# Side-chain substitutions in a nanobody against a PRC-barrel protein

The target is a PRC-barrel domain-containing protein from Caulobacterales, possibly a single domain of it.

Target sequence: MTDDDIPILSAPPPEHWDESFAQGLVGKIMLVNLTFLDAEGELEGREAFYGVVITADAEEGILLDLLGPQDGDTTTLPPQTSNIVAAAPGLYPLTDGETVENPDFLSSWTIAGPEEPANDPE

Starting nanobody: QVQLQESGGGLVQAGGSLRLSCAASGRTSRTDVMGWFRQAPGKEREFVTAIYLVVGYANYADSVKGRFTISRDNAKNTAYLQMNSLKPEDTAVYYCAGGPLTSGYSPDDYDYWGQGTQVTVSS

Predicted structure:
């Protein structure tokens, strides 16, 4: 790579989006793990659901057709691939002791608790 | 495009109860979180509660924990806010909001908003 070339640059995927990885998700089973934190940053709750990836789009996000307890529903994950990893074979827990067998991918999301409201210093 | 319509506001005595509803229409599959915010005169819009529609998990602001309960009926595309043990400081316009899975506690996280419904709690 030298300064005497002026290549036409394609923009890299913004905000941790890998397009080729994202297209590899389509048709696969994704388990989604949600971690809820309280205002002190301590674990408040965990939830999980899973579905088939229908589309993966850098603008619209990752559309899932849900399975298991949520069969018949859909949801769209924000357009981010950096928190998605391949799942090792096995049984993975859902809410309330149910399991899913051999999902293809795991996605992890952490939702922080409400910040404290502004206080009057009186 | 999602449209949200609140109902159920009104005037109530301190210690009383109200139930708010928020009906969603349009492309409701684009809404993973439904929440309630409120705005008292001269104050910023503040988070009250939200429910994650797929899993039913709910979060609450500390000021309403134990008194308010959010629920949903996905078949009706409707979220409900049961408000018990109301106090004068709960007086505000209550706004329903809808947004993606990453919606948190900031109004800026939410894409769709209702018109608001007035709740007035008299002492």
């Amino acid at each position: 790579m030298t300064d005497d070339d002026i290549p036409i640059l394609s923009a890299p995927p913004p905000e941790h989006w890998d397009e080729s990885f994202a297209q590899g998700l389509v048709g696969k089973i994704m388990l989604v793990n949600l971690t809820f934190l309280d205002a002190e940053g301590e674990l408040e709750g965990r939830e999980a659901f899973y579905g088939v990836v229908i589309t993966a789009d850098a603008e619209e996000g990752i559309l899932l057709d849900l399975l298991g307890p949520q069969d018949g529903d859909t949801t769209t994950l924000p357009p981010q691939t950096s928190n998605i990893v391949a799942a090792a074979p096995g049984l993975y827990p859902l809410t309330d002791g149910e399991t899913v067998e051999n999902p293809d991918f795991l996605s992890s999301w952490t939702i922080a608790g409400p910040e404290e409201p502004a206080n009057d210093p009186e | 495009q999602v449209q949200l319509q609140e109902s159920g506001g009104g005037l109530v005595q301190a210690g009383g109860s109200l139930r708010l509803s928020c009906a969603a229409s349009g492309r409701t599959s684009r809404t993973d979180v439904m929440g309630w915010f409120r705005q008292a005169p001269g104050k910023e819009r503040e988070f009250v509660t939200a429910i994650y529609l797929v899993v039913g998990y709910a979060n609450y602001a500390d000021s309403v924990k134990g008194r308010f309960t959010i629920s949903r009926d996905n078949a009706k595309n409707t979220a409900y806010l049961q408000m018990n043990s109301l106090k004068p400081e709960d007086t505000a316009v209550y706004y329903c909001a809808g947004g993606p899975l990453t919606s948190g506690y900031s109004p800026d996280d939410y894409d769709y908003w209702g018109q608001g419904t007035q709740v007035t709690v008299s002492s």

The site spans target strands carrying hydrophobic residues such as Leu34, Phe36, Phe49 and Trp109, a threonine-rich stretch around Thr75, and loops bearing Glu60 and Pro114. All structures and binding effects here are computed, and none is measured.

Substitutions are always in the nanobody, whose binding loops are CDR1, CDR2 and CDR3. Numbering is sequential along each chain, without an antibody scheme. Each step is built on, and compared with, the running best.

## Step 1

In CDR2, Tyr52 packs against target Phe36 and Ile111, and Val55 against target Glu47 and Phe49. CDR3 Tyr105 lies along target Ala112 to Pro114. What do p.Tyr52Met, p.Val55Lys and p.Tyr105Leu do together?

Prediction: affinity falls, and the starting design stays. Lys55 forms a salt bridge with target Glu47, but Met52 trades its partners for target Leu34, Leu105 loses target Ala112, and binder Tyr57 loses its hydrogen bond to target Glu44. These losses may outweigh the new charge pair.

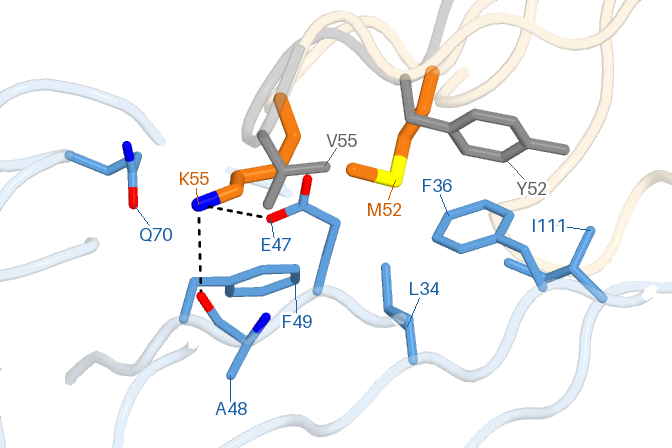
p.Val55Lys and p.Tyr52Met near target Phe36, Glu47 and Phe49, with old side chains gray, new ones orange and target residues blue. These views use one predicted model apiece and draw its polar contacts as dashes; only those that persist from model to model count as bonds in the text.

## Step 2

CDR1 Arg30 forms a salt bridge with target Glu60. What follows from p.Arg30Ile?

Prediction: affinity is about the same, and the substitution is not kept. Ile30 has no steady target contact, suggesting that the bridge contributes little.

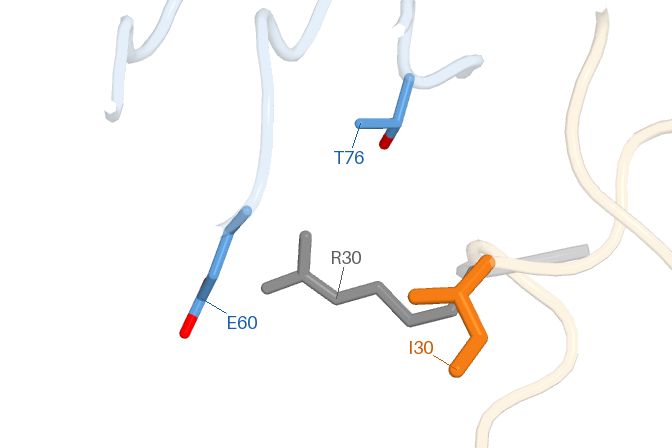
p.Arg30Ile with target Glu60 and Thr76.

## Step 3

CDR1 Val33 makes no lasting contact with the target. How does p.Val33Ala fare?

Prediction: affinity rises, giving a new running best. Ala33 makes no lasting contact either, and the Arg30 salt bridge disappears. The contacts do not explain the gain; a smaller side chain may let the loop settle differently.

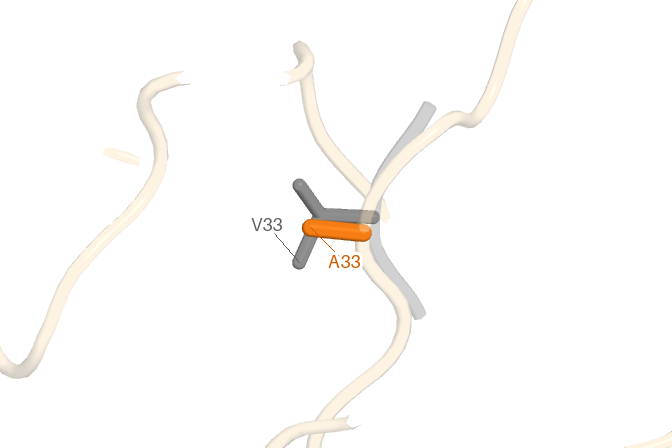
p.Val33Ala, with no target residue close enough to draw.

## Step 4

CDR2 Tyr52 rests on target Phe36 and Ile111. What happens when p.Tyr52Phe removes its hydroxyl?

Prediction: affinity falls, so Tyr52 stays. Phe52 touches the same hydrophobic partners, leaving the drop unexplained.

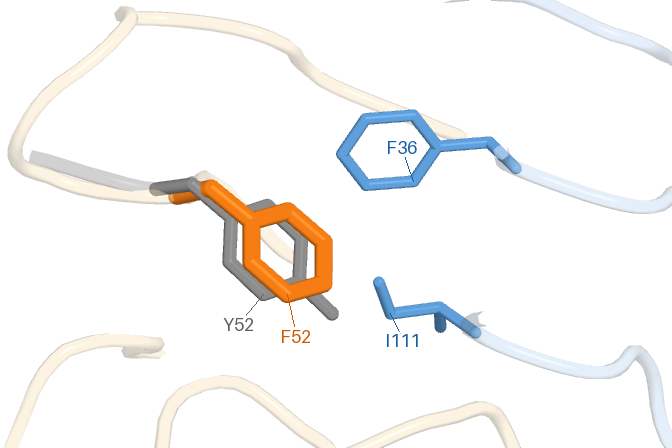
p.Tyr52Phe beside target Phe36 and Ile111.

## Step 5

CDR3 Thr102 packs against target Pro78 and Trp109. What is the effect of p.Thr102Ser?

Prediction: a fall in affinity leaves the running best unchanged. Ser102 only grazes target Pro78 and loses Trp109. In this design, threonine's methyl group probably helps maintain the packing.

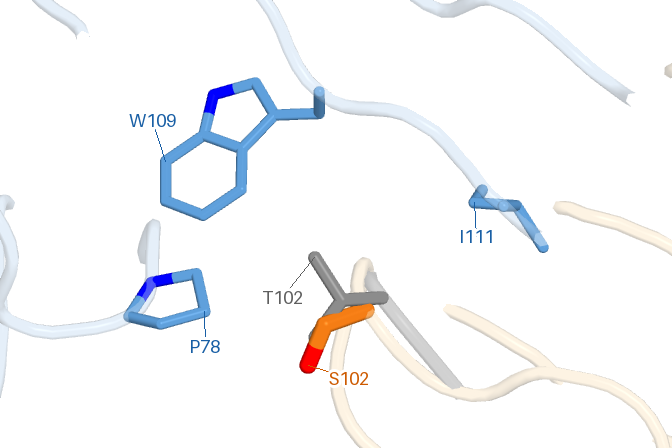
p.Thr102Ser near target Pro78 and Trp109.

## Step 6

Tyr52 contacts target Phe36 and Ile111, while CDR2 Val54 nestles among target Phe49, Leu66, Gln70 and Thr75. CDR3 Gly104 brushes target Ile111 and Ala112. How do p.Tyr52Pro, p.Val54Leu and p.Gly104Leu fare?

Prediction: affinity falls sharply, and all are discarded. The variant has no reliable binding pose. Proline restricts the backbone and the leucines need more room, but their effects cannot be separated.

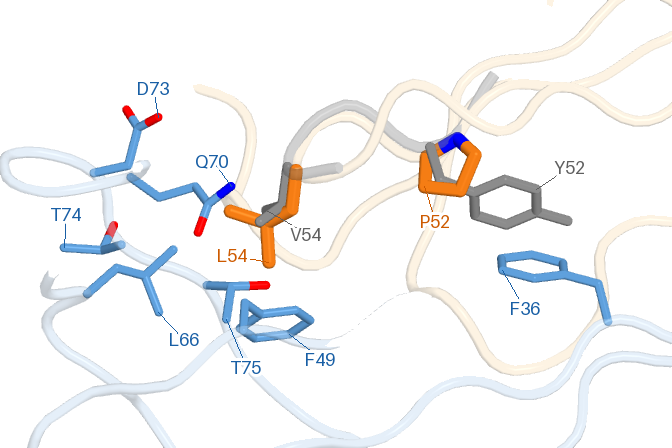
p.Val54Leu and p.Tyr52Pro laid onto the earlier pose, near target Phe36, Phe49 and Leu66.

## Step 7

CDR2 Tyr57 lies against target Phe36, Gly45 and Glu47 and hydrogen-bonds to target Glu44. What does p.Tyr57Thr do?

Prediction: there is a large fall in affinity, and Tyr57 stays. Thr57 still touches target Phe36 and Glu47, and hydrogen-bonds to the latter, but loses Gly45 and Glu44. A short side chain probably cannot replace the ring's surface and reach.

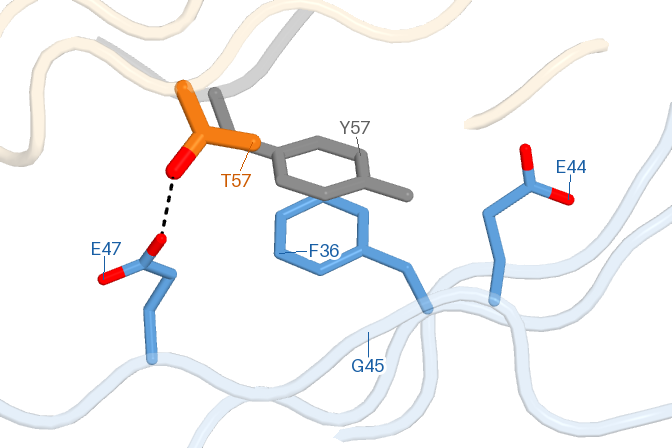
p.Tyr57Thr with target Phe36, Glu44, Gly45 and Glu47.

## Step 8

CDR1 Asp32 hydrogen-bonds to target Thr75. What comes of p.Asp32Asn?

Prediction: affinity rises, and Asn32 joins Ala33 in the running best. It keeps that bond and adds one to the backbone of target Thr76, while binder Arg27 gains a salt bridge with target Glu60. An amide can both donate and accept hydrogen bonds, and shedding negative charge may suit this acidic target.

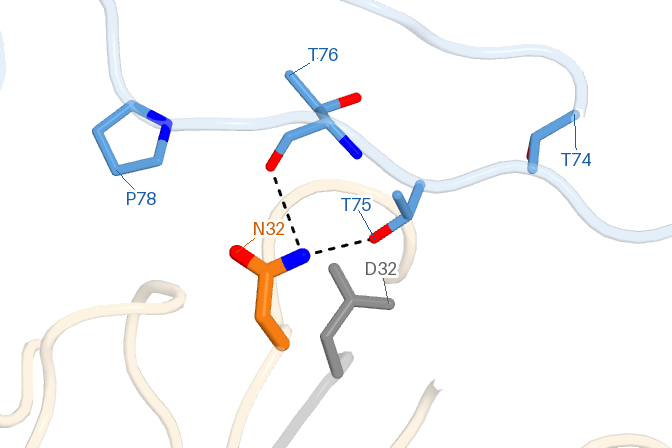
p.Asp32Asn beside target Thr75 and Thr76.

## Step 9

Thr102 now packs only against target Trp109. How does p.Thr102Ser fare in this background?

Prediction: affinity holds about level, and Thr102 is retained. Unlike in step 5, serine preserves the contact with target Trp109, so the methyl group's value seems to depend on how the loop sits.

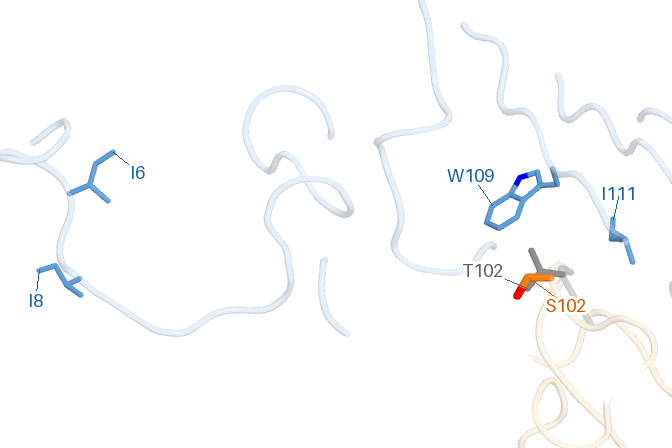
p.Thr102Ser near target Trp109 and Ile111.

## Step 10

Val54 sits among target Phe49, Leu66, Gln70 and Thr75. In CDR3, Pro100 skims target Pro78, and Leu101 packs against target Leu34 and Trp109. What follows from p.Val54Leu, p.Pro100Val and p.Leu101Lys?

Prediction: affinity falls steeply, and none is kept. No dependable pose emerges. Placing lysine's charge against hydrophobic residues is a plausible cause, as are crowding at position 54 and a loosened CDR3.

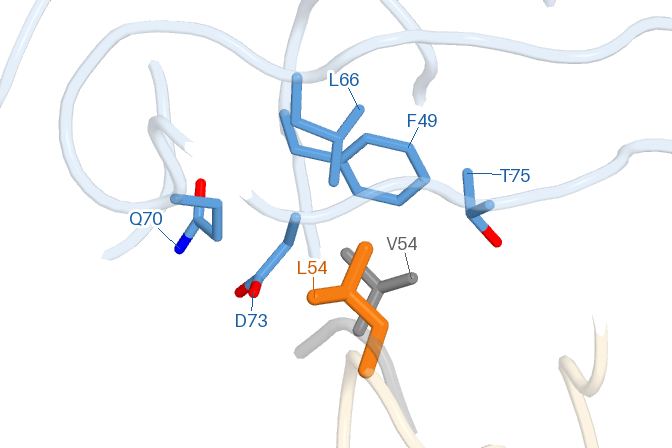
p.Val54Leu among target Phe49, Leu66, Gln70 and Thr75.

## Step 11

CDR1 Ser29 hydrogen-bonds to target Thr76, including backbone to backbone. What does p.Ser29His change?

Prediction: affinity scarcely moves, and Ser29 stays. His29 retains the bonds and reaches target Leu63 and Thr74, but binder Arg30 stops packing against target Thr76. Gain and loss may cancel.

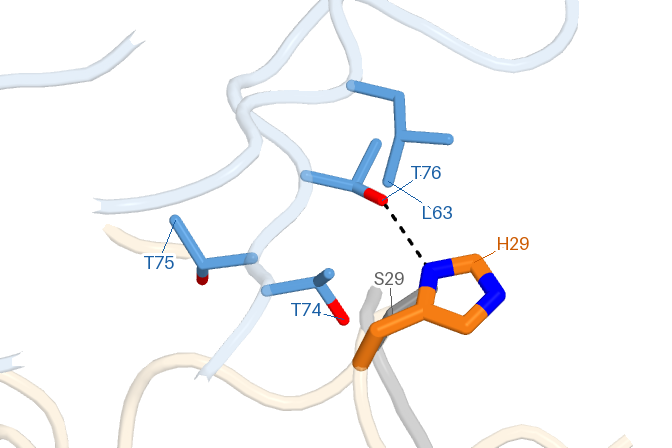
p.Ser29His with target Leu63, Thr74 and Thr76.

## Step 12

Ser29 bonds to target Thr76, Tyr52 contacts target Phe36 and Ile111, and Val54 meets target Phe49, Leu66, Gln70 and Thr75. How do p.Ser29His, p.Tyr52Phe and p.Val54Pro combine?

Prediction: affinity falls a long way, so the running best stands. His29 lacks the bonds to target Thr76, Phe52 loses target Ile111, and Pro54 loses target Thr75. The first two substitutions cost less alone, which casts suspicion on proline without isolating it.

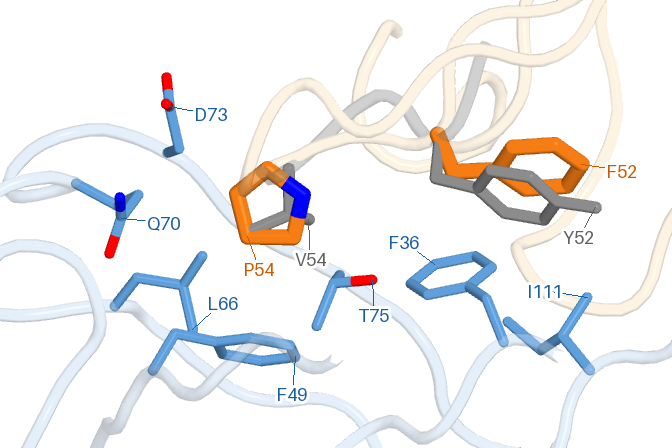
p.Val54Pro and p.Tyr52Phe near target Phe36, Phe49, Thr75 and Ile111.

## Step 13

Arg30 currently forms a salt bridge with target Glu60 and packs against target Thr76. Tyr52 rests on target Phe36 and Ile111, while CDR3 Ser106 has no steady partner. What do p.Arg30Ile, p.Tyr52Phe and p.Ser106Asp do?

Prediction: affinity rises, and all three enter the running best. The pose shifts. Ile30 and Phe52 retain their predecessors' packing, and Asp106 makes no steady contact. Binder Arg27 adds packing and a backbone hydrogen bond with target Glu60, and binder Ser29 settles against target Thr75.

Neither Ile30 nor Phe52 helps alone in earlier designs, and Asp106 is untested alone. The gain may come from the new pose, but no single substitution can be credited.

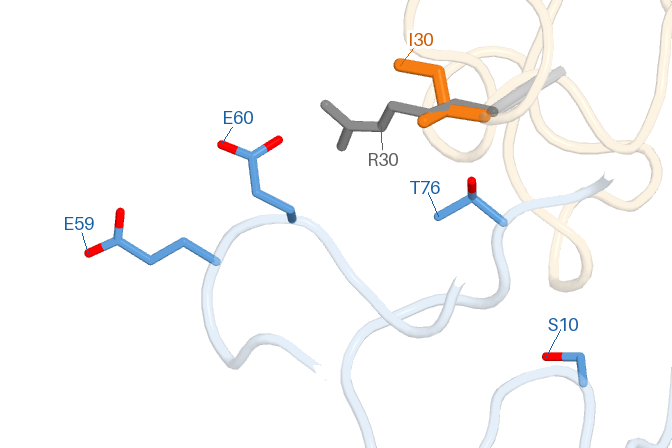
p.Arg30Ile near target Glu60 and Thr76.

## Step 14

Tyr57 contacts target Phe36 and Glu47 and bonds to target Glu44. CDR2 Asn59 touches target Pro114, and Leu101 packs against target Leu34, Pro78 and Trp109. What results from p.Tyr57Trp, p.Asn59Asp and p.Leu101Thr?

Prediction: a large fall in affinity rules out the set. The model finds no convincing pose. A bulkier ring, added negative charge and reduced hydrophobic packing could each contribute.

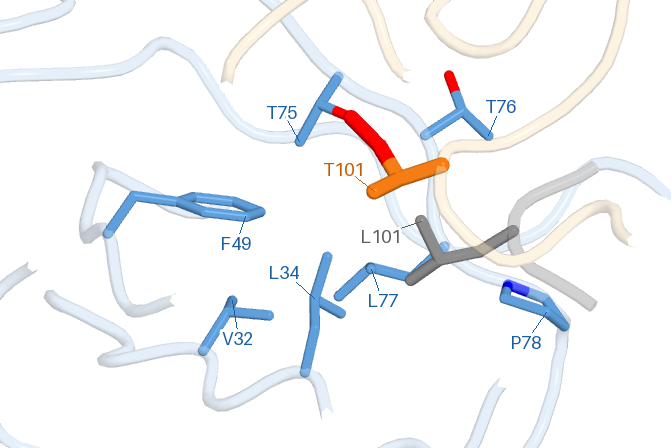
p.Leu101Thr near target Leu34 and Pro78.

## Step 15

CDR3 Ser103 makes glancing contact with target Ile111. What is the effect of p.Ser103Thr?

Prediction: affinity falls, and Ser103 stays. The pose shifts, with Thr103 only brushing target Phe36, Ile111, Ala112 and Pro114. Target Leu34 gains binder Phe52 but loses binder Val55 and Leu101, and binder Thr102 leaves target Trp109. The added methyl may displace better packing nearby.

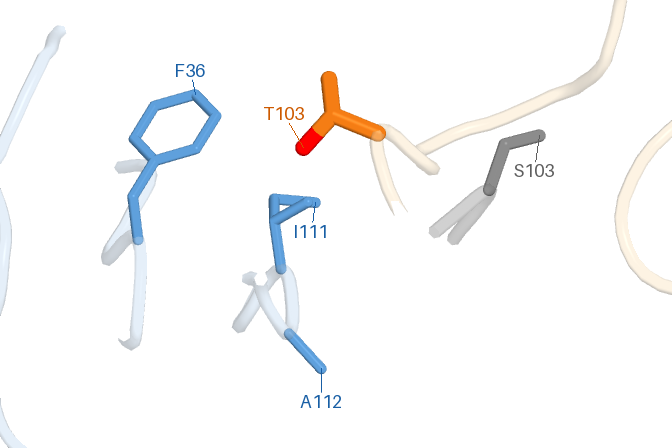
p.Ser103Thr near target Phe36, Ile111 and Ala112, with the old binder laid onto the new pose.

## Step 16

Tyr57 packs against target Phe36 and Glu47 and hydrogen-bonds to target Glu44. How does p.Tyr57Ala fare?

Prediction: affinity falls sharply, so Tyr57 remains. Ala57 touches the same packing partners but cannot bond to target Glu44. Binder Val55 also loses target Leu34, and binder Asn59 loses target Pro114. As with threonine, the ring and its outlying hydroxyl appear hard to replace.

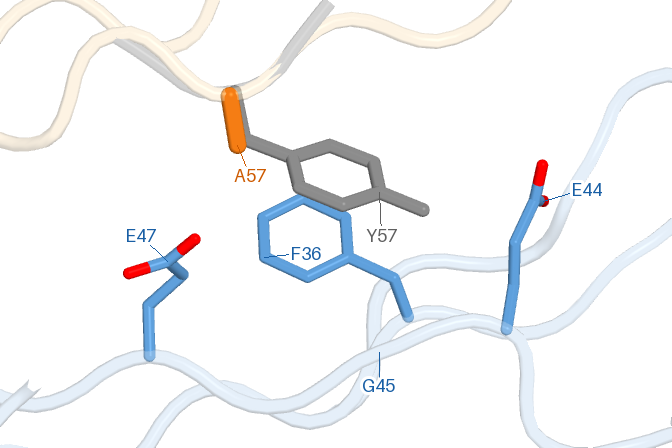
p.Tyr57Ala with target Phe36, Glu44 and Glu47.

## The overall best design

The design from step 13 carries p.Arg30Ile, p.Asp32Asn, p.Val33Ala, p.Tyr52Phe and p.Ser106Asp. Its predicted affinity is far above the starting design's, and its interface is modelled with confidence.

Final nanobody: QVQLQESGGGLVQAGGSLRLSCAASGRTSITNAMGWFRQAPGKEREFVTAIFLVVGYANYADSVKGRFTISRDNAKNTAYLQMNSLKPEDTAVYYCAGGPLTSGYDPDDYDYWGQGTQVTVSS

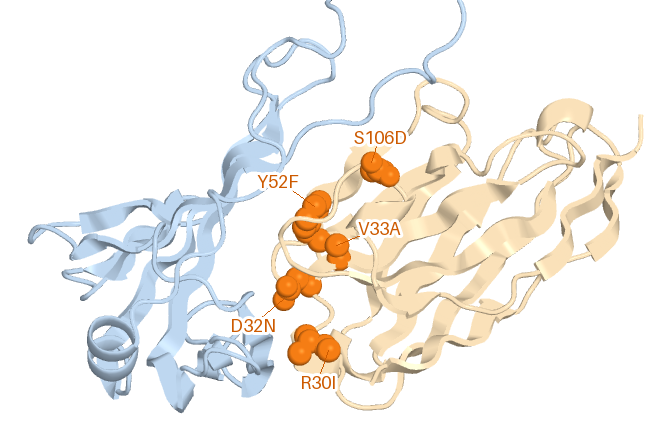
The final complex, with the target pale blue, the binder pale orange and side chains that differ from the start as orange spheres.

## What this target wants from a binder

In CDR2, the predictions favor tyrosine at binder position 57, covering target Phe36 and reaching target Glu44. They also favor an aromatic ring at 52, with tyrosine or phenylalanine preferred according to context. Compact Val54 and Val55 cover target Phe49. In CDR3, Leu101 and Thr102 meet the hydrophobic patch around target Trp109, while Tyr105 lies along target Pro114. Support for positions 54, 55, 101 and 105 comes only from contacts and combined substitutions.

In CDR1, the predictions favor neutral Asn32 hydrogen-bonding to target Thr75 and Thr76, and small Ala33 beside it. Binder Ser29 also bonds to target Thr76, and Arg27 pairs with target Glu60, while a charge at binder position 30 appears dispensable.

The predictions disfavor short side chains at binder position 57 and threonine at 103. More tentatively, they argue against proline at 52 or 54, leucine at 54, and polar or charged residues at 101.